The target is the bacterial flagellar secretion chaperone FliS.

Target sequence: MLCSKQQALYAYTQTRISSIEHPLDPIIMLYESSIEALGKAVEAIREKDIQRKIRYIDKAIAILEGLLSSLNTEVGGEIALNLQELYLYMIKELTTANIKNDTAKVEHVTTLLKELKEAWTQIRLEFKSNQ

Starting antibody Fv, numbered sequentially along each chain: VH: QVQLQQSGADLVRPGASVKLSCTASGFTFTTSTIHWVKQRPEQGLEWIGRILLVMFFTKYAPKFQDKATLTADTSSNTAYLQLSSLTSEDTAVYYCGRDWDFDSWGQGTTLTVSS VL: DIVMTQSQKLMSTSVGDRVSITCKASQIVDHYVAWYQQKPGQSPKPLIYLASNRFTGVPDRFTGSGSGTDFTLTINNVQSDDLADYFCLQSYSGPLTFGAGTKLELK

Modelled complex:
């Protein structure tokens, strides 16, 4: 059985995103981009700028859809299935937040993305150090 | 209905280890984070750490780094707190909580460490 | 570690009063503060998250305010059922830290 960290790495091995230097580098960059977009969405809601809010939430949803479609559930095992479920949850929460201008839901998803980014970053470093 | 059901009270001897459980229902376990806290009357609430269930990633408060081990079993929707090398200082009520905002709390497990 | 200070450990009040419980962070935590109610022998009960949002089922008489370092839980029209310990939590930066609590009791 693959350990949890290897399962996580394999969830994105051979994905649409993983053709670059380290397979997790594009994944981490997408997380960063989605976190940035959601921060701007919160600002837009507070400034009552509906067009900017829609743009930034839609950008984050599109990134999550890309992350979801890139999962390799055949090789990534339980972790890949867990991620599929989590991304669907996040897309649902952001869709609701977009309709209701709910900054609390946006910030909740942002917090989850930050925690996941930290986990991916640690895996990225561990596998680099074990070359 | 969101619920976190913790294991029952435990009485253990110094030097032993114990494993406390927190079983989740009414929500999708793997999309959440389970946190653990320790409560003593004079010390208040102390955060022990959390496990990110999507990837089984743990973080601990520095004070608990060598005391606590967080694990989980997704087939039974159960998170675990293992405490090692027990002393009287480990006598407390232990809670599990869901996510960074603790929007749900377990009922607590009283651990008594007594010679 | 971020210290969350609740300067009043005990507050006496009467039914119908308005009470404000304060919590001060040792450094900026933006609005990542939550409030909980705890009665003897019970687990904490969620009241407020992200400084000002009520958890589902929390009565309107509980309101939260503040950002940065200074936070307040206000209880309007205090009921006898509101007599409990109240504590804050910051979730801005790990380790997560709790205030020591403020006990609310009847005069």

Every structure and outcome here reflects a computer prediction of the interface, not a laboratory measurement.

Problem: What does VH T31I+T33S, in CDR-H1, do to the starting design?

Solution: Predicted stability is about the same, so the start remains the current lead. Like threonine, VH Ile31 packs against FliS Glu85, Leu86 and Tyr89. VH Ser33 loses threonine's hydrogen bond to FliS Glu115, apparently at little net cost.

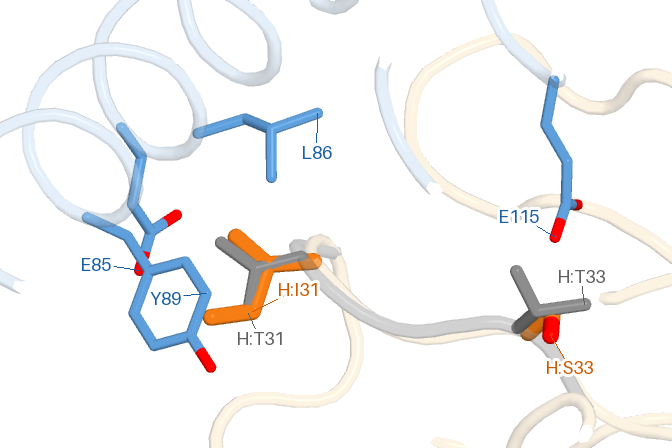
VH T31I+T33S near FliS Glu85, Leu86, Tyr89 and Glu115, with old side chains gray, new ones orange and target residues blue. Throughout, dashed lines are the polar contacts of just the one model drawn; some don't hold up in repeat predictions, and the text doesn't count them.

Problem: How does VL H31R, in CDR-L1, compare?

Solution: Expected binding hardly changes, and the replacement is dropped. VL His31 hydrogen-bonds to FliS Glu107, whereas arginine sits near the like-charged FliS Arg46. The contacts do not explain why this is tolerated.

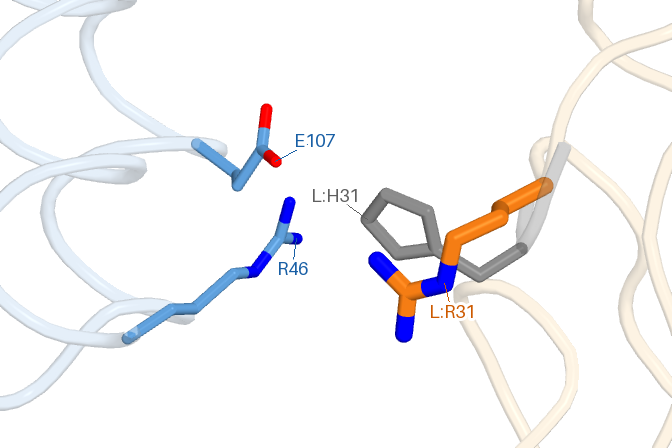
VL H31R with FliS Arg46 and Glu107.

Problem: What follows from VH F57T in CDR-H2 with VL N53F in CDR-L2?

Solution: The pair is predicted to destabilize the complex greatly and is discarded. No reliable binding pose emerges. VH Phe57 rests against FliS Lys5, Ala119, Gln122 and Ile123, while VL Asn53 has no steady contact. Losing the broad ring is the likelier cause, though this round cannot separate the replacements.

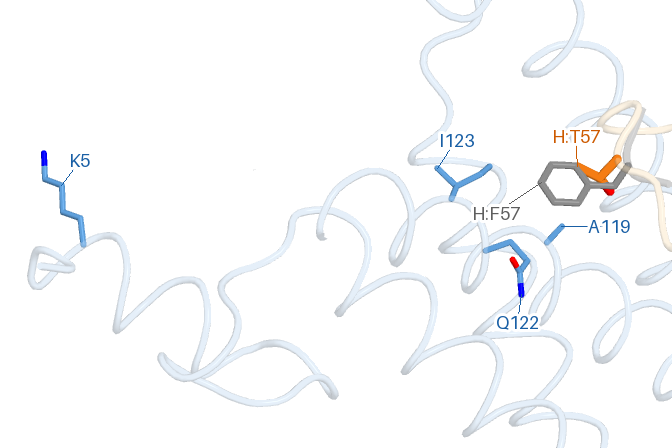
VH F57T with FliS Lys5, Ala119, Gln122 and Ile123.

Problem: What does VH T31I do alone?

Solution: It leaves predicted stability essentially unchanged and is not kept. Isoleucine swaps a hydroxyl for more hydrocarbon but meets the same FliS residues, Glu85, Leu86 and Tyr89.

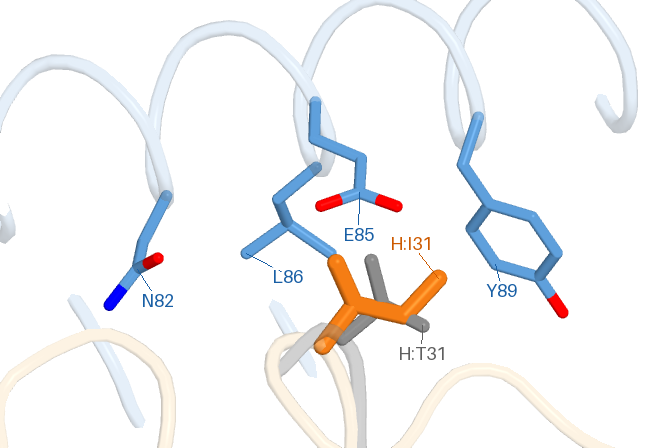
VH T31I with FliS Asn82, Glu85, Leu86 and Tyr89.

Problem: How does VH F57P fare?

Solution: This variant is expected to be a far weaker binder and is set aside. Again the model finds no dependable pose. Neither proline nor threonine offers phenylalanine's broad surface, which suggests that the patch around FliS Ala119 needs covering. Proline may also distort the loop.

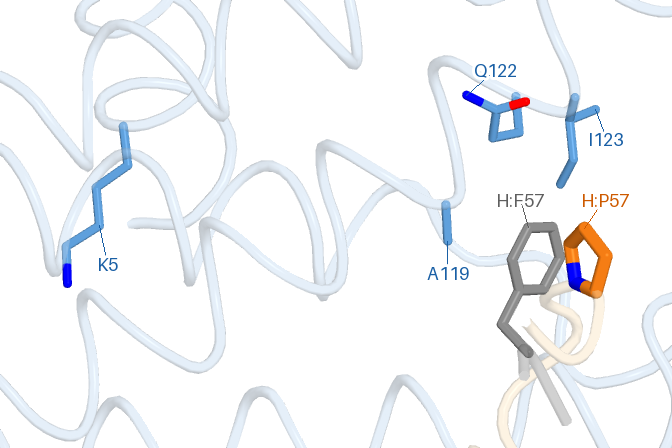
VH F57P with FliS Lys5, Ala119, Gln122 and Ile123.

Problem: What comes of VH T28N+D99R, in CDR-H1 and CDR-H3?

Solution: Together they are predicted to stabilize the complex, making this the current lead. VH Asn28 hydrogen-bonds to FliS Glu85, where threonine only packed. VH Arg99 lies against FliS His108, as aspartate did, but its positive charge may better suit a helix carrying Glu107 and Glu115. Either replacement could be responsible.

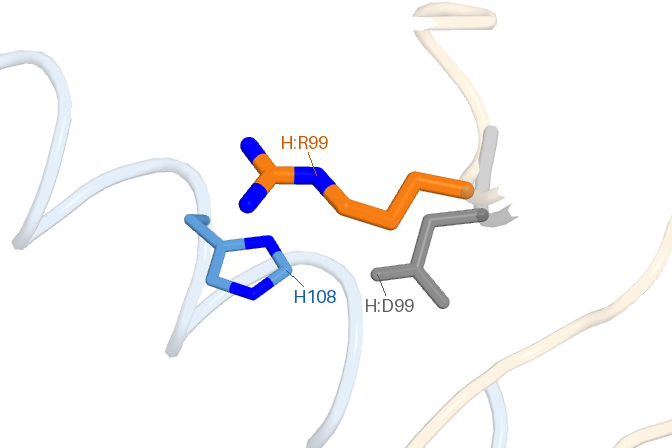
VH D99R with FliS His108.

Problem: What does VH T31I do in this new background?

Solution: A stronger binder is expected, and the replacement joins the current lead. In this background VH Thr31 reaches only FliS Glu85 and Leu86, and isoleucine restores packing on Tyr89. That may explain why it helps now but was neutral when threonine already made that contact.

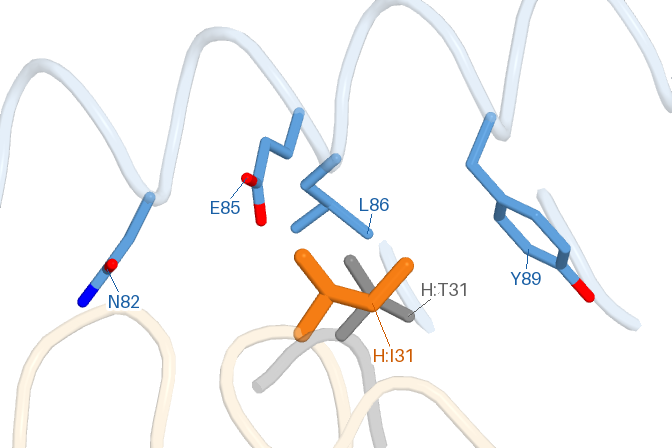
VH T31I with FliS Asn82, Glu85, Leu86 and Tyr89.

Problem: How does VL Y49W+L50F, where the framework meets CDR-L2, affect binding?

Solution: The prediction is a destabilized complex, so neither is kept. In the current lead both VL residues pack on FliS Ala104. VL Trp49 stays there, while VL Phe50 shifts to FliS Glu107. The larger side chains may fit poorly together around the small alanine.

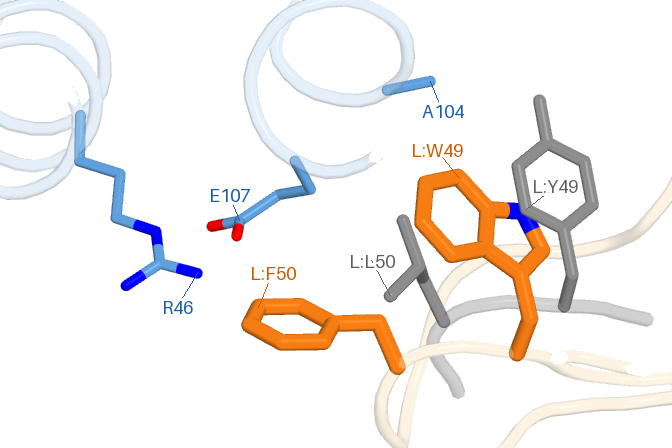
VL Y49W+L50F with FliS Arg46, Ala104 and Glu107.

Problem: What about VH L53P in CDR-H2 with VL Y32F in CDR-L1?

Solution: Expect a weaker binder; the current lead stands. VH residue 53 only grazes FliS Asn82 either way. Lacking the hydroxyl, VL Phe32 loses the hydrogen bond to FliS Glu107 and just brushes it and Thr111. At FliS Glu115, a salt bridge from VH Arg50 appears and the hydrogen bond from VH Thr33 disappears. The lost bonds or proline's rigidity could account for the decline.

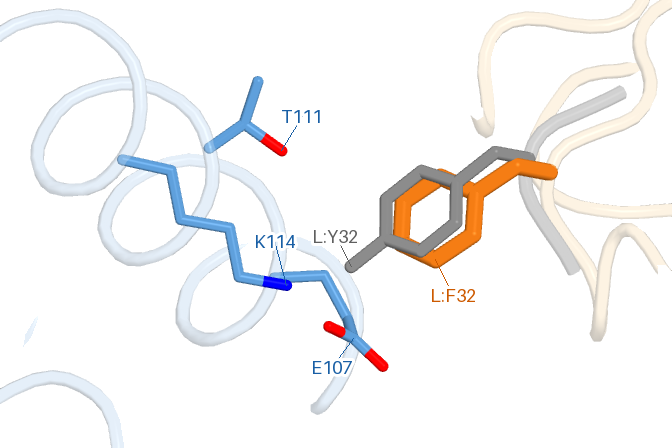
VL Y32F with FliS Glu107, Thr111 and Lys114.

Problem: What results from VH R50H, in CDR-H2, with VL L50F?

Solution: Predicted stability holds level, and neither is adopted. VH Arg50 only skims FliS Glu115 and Glu118, so histidine's lack of steady contact may cost little. VL Phe50 again moves from FliS Ala104 to Glu107, and VL Tyr49 also leaves Ala104. This tolerance hints that VL Trp49 contributed to the earlier setback.

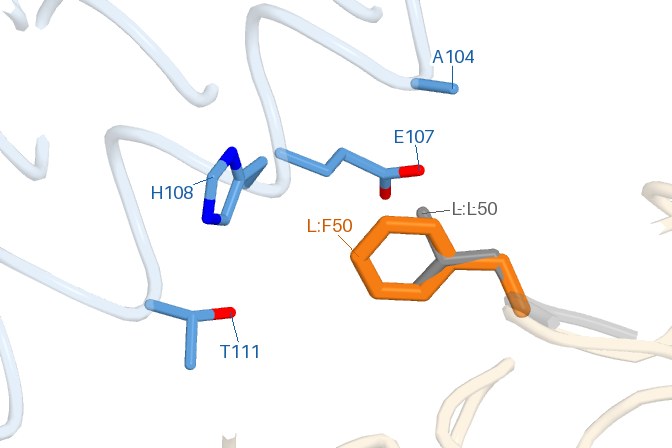
VL L50F with FliS Ala104, Glu107, His108 and Thr111.

Problem: How does VH T33Y+V54Q with VL L50N perform?

Solution: It is predicted to destabilize the complex severely and is rejected. No convincing pose remains. In the current lead, VH Val54 packs on FliS Asn82, Leu83 and Leu86, and its backbone hydrogen-bonds to Asn82. Polar glutamine probably suits that largely greasy site poorly. Tyrosine may also crowd FliS Glu115, and VL Asn50 removes the leucine lying on FliS Ala104, so the blame cannot be assigned.

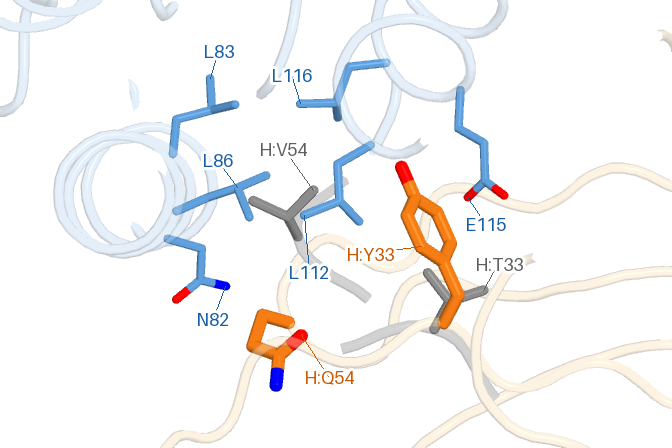
VH V54Q+T33Y with FliS Asn82, Leu83, Leu86, Leu112, Glu115 and Leu116.

Problem: What is the effect of VH I31W+R99L with VL Y49W?

Solution: A much weaker binder is expected, and all are discarded. Both tryptophans keep their predecessors' partners, but VH Leu99 scarcely reaches FliS His108. VH Asn28 and Thr33 lose their hydrogen bonds to FliS Glu85 and Glu115, and VH Phe56 leaves FliS Glu78. Such scattered losses suggest that added bulk shifts the antibody, though no replacement is isolated.

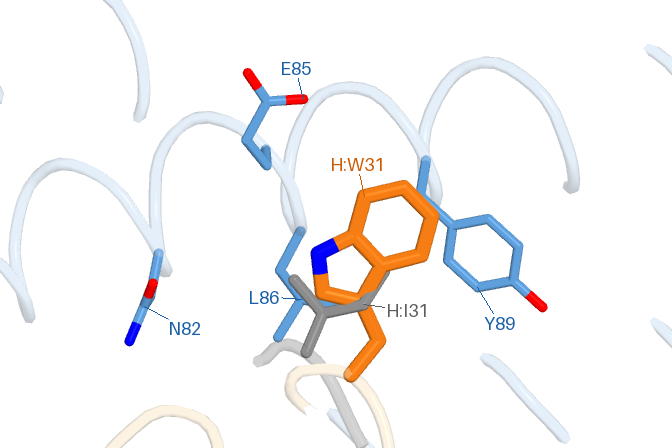
VH I31W with FliS Asn82, Glu85, Leu86 and Tyr89.

Problem: What happens with VH R50K and VL H31N+L96Y, the latter reaching into CDR-L3?

Solution: The combination is predicted to stabilize the complex and becomes the current lead. VH Lys50 forms salt bridges with FliS Glu115 and Glu118, which arginine only skimmed. VL Asn31 hydrogen-bonds to FliS Glu107, whereas histidine in this background merely grazed Arg46. VL Tyr96 lightly touches FliS Glu115, where leucine had no steady contact. VH Thr33 gains packing on FliS Glu115, and VH Phe57 takes over from VH Lys59 against FliS Glu118. Better pairing with the glutamates plausibly explains the joint gain.

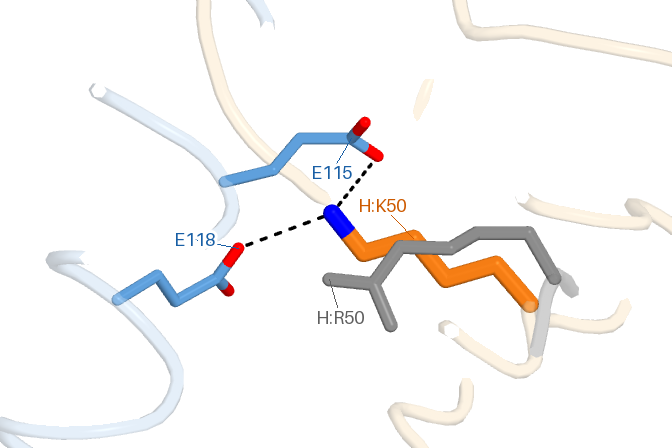
VH R50K with FliS Glu115 and Glu118.

Problem: How does VH K50R with VL G94T, in CDR-L3, compare?

Solution: Expected binding is much the same, so the current lead stays. VH Arg50 now makes the same salt bridges as lysine, suggesting that either cation serves in this setting. VL residue 94 has no steady contact before or after. VL Asn31 loses its bond to FliS Glu107, perhaps offset by new packing on FliS Asn82 and Glu118.

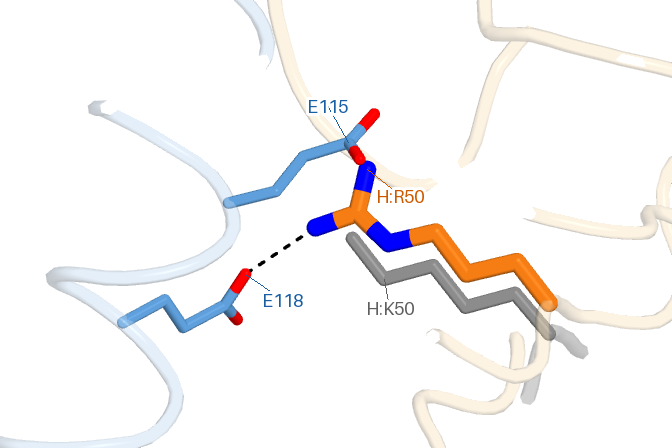
VH K50R with FliS Glu115 and Glu118.

Problem: What does VH L53H do?

Solution: The complex is predicted to be destabilized, and leucine stays. Both side chains just brush FliS Asn82, and VH Thr30 even gains packing there, so the contacts do not explain the loss. Leucine may support the shape of CDR-H2.

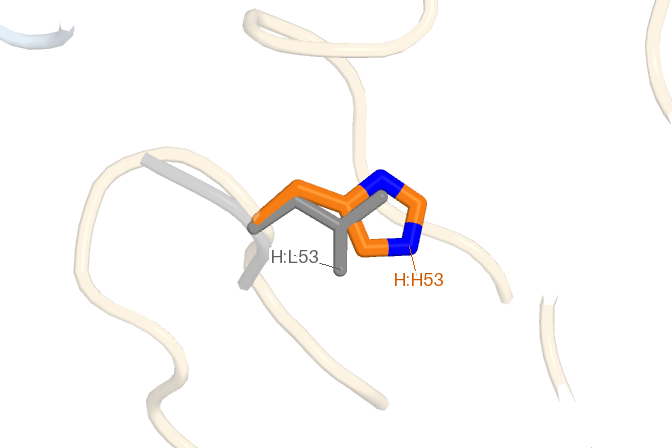
VH L53H, with no FliS residue close enough to be drawn.

The best design carries VH T28N+T31I+R50K+D99R and VL H31N+L96Y. It has a confidently modelled interface and is expected to be a far stronger binder than the start.

Final sequence: VH: QVQLQQSGADLVRPGASVKLSCTASGFNFTISTIHWVKQRPEQGLEWIGKILLVMFFTKYAPKFQDKATLTADTSSNTAYLQLSSLTSEDTAVYYCGRRWDFDSWGQGTTLTVSS VL: DIVMTQSQKLMSTSVGDRVSITCKASQIVDNYVAWYQQKPGQSPKPLIYLASNRFTGVPDRFTGSGSGTDFTLTINNVQSDDLADYFCLQSYSGPYTFGAGTKLELK

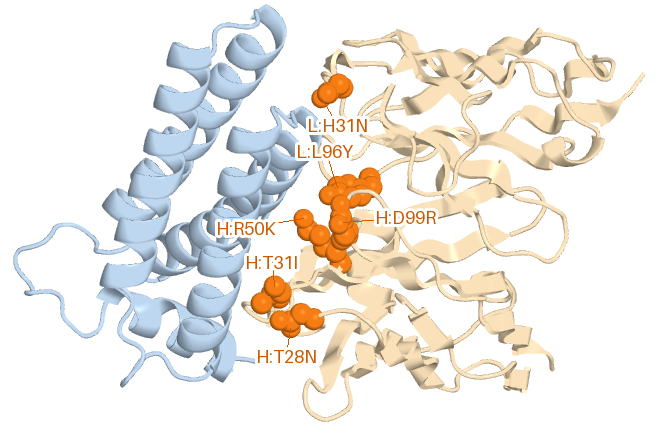
The final complex, with FliS pale blue, the antibody pale orange and side chains that differ from the start as orange spheres.

Against FliS, the predictions favor a hydrophobic CDR-H2 laid across the target's helices. VH Leu52, Val54 and Met55 cover FliS Leu83, Leu86, Leu116, Ala119 and Trp120, with the aromatic VH Phe57 beside Ala119 and Gln122. VH Ile31 extends the packing to FliS Tyr89, while VH Arg99 and Trp100 meet FliS His108.

Around this core, they favor partners for the target's glutamates: lysine or arginine at VH 50 for Glu115 and Glu118, and hydrogen-bond donors such as VH Asn28 for Glu85, VH Thr33 for Glu115 and VL Asn31 for Glu107. Some of these bonds can be lost with little predicted effect.

They disfavor losing VH Phe57 or Leu53 and, on evidence from combined replacements only, glutamine at VH 54, large aromatics at VH 31 or 33, tryptophan at VL 49 and removal of the VL Tyr32 hydroxyl. As VH T31I shows, a replacement's predicted value can depend on the rest of the design.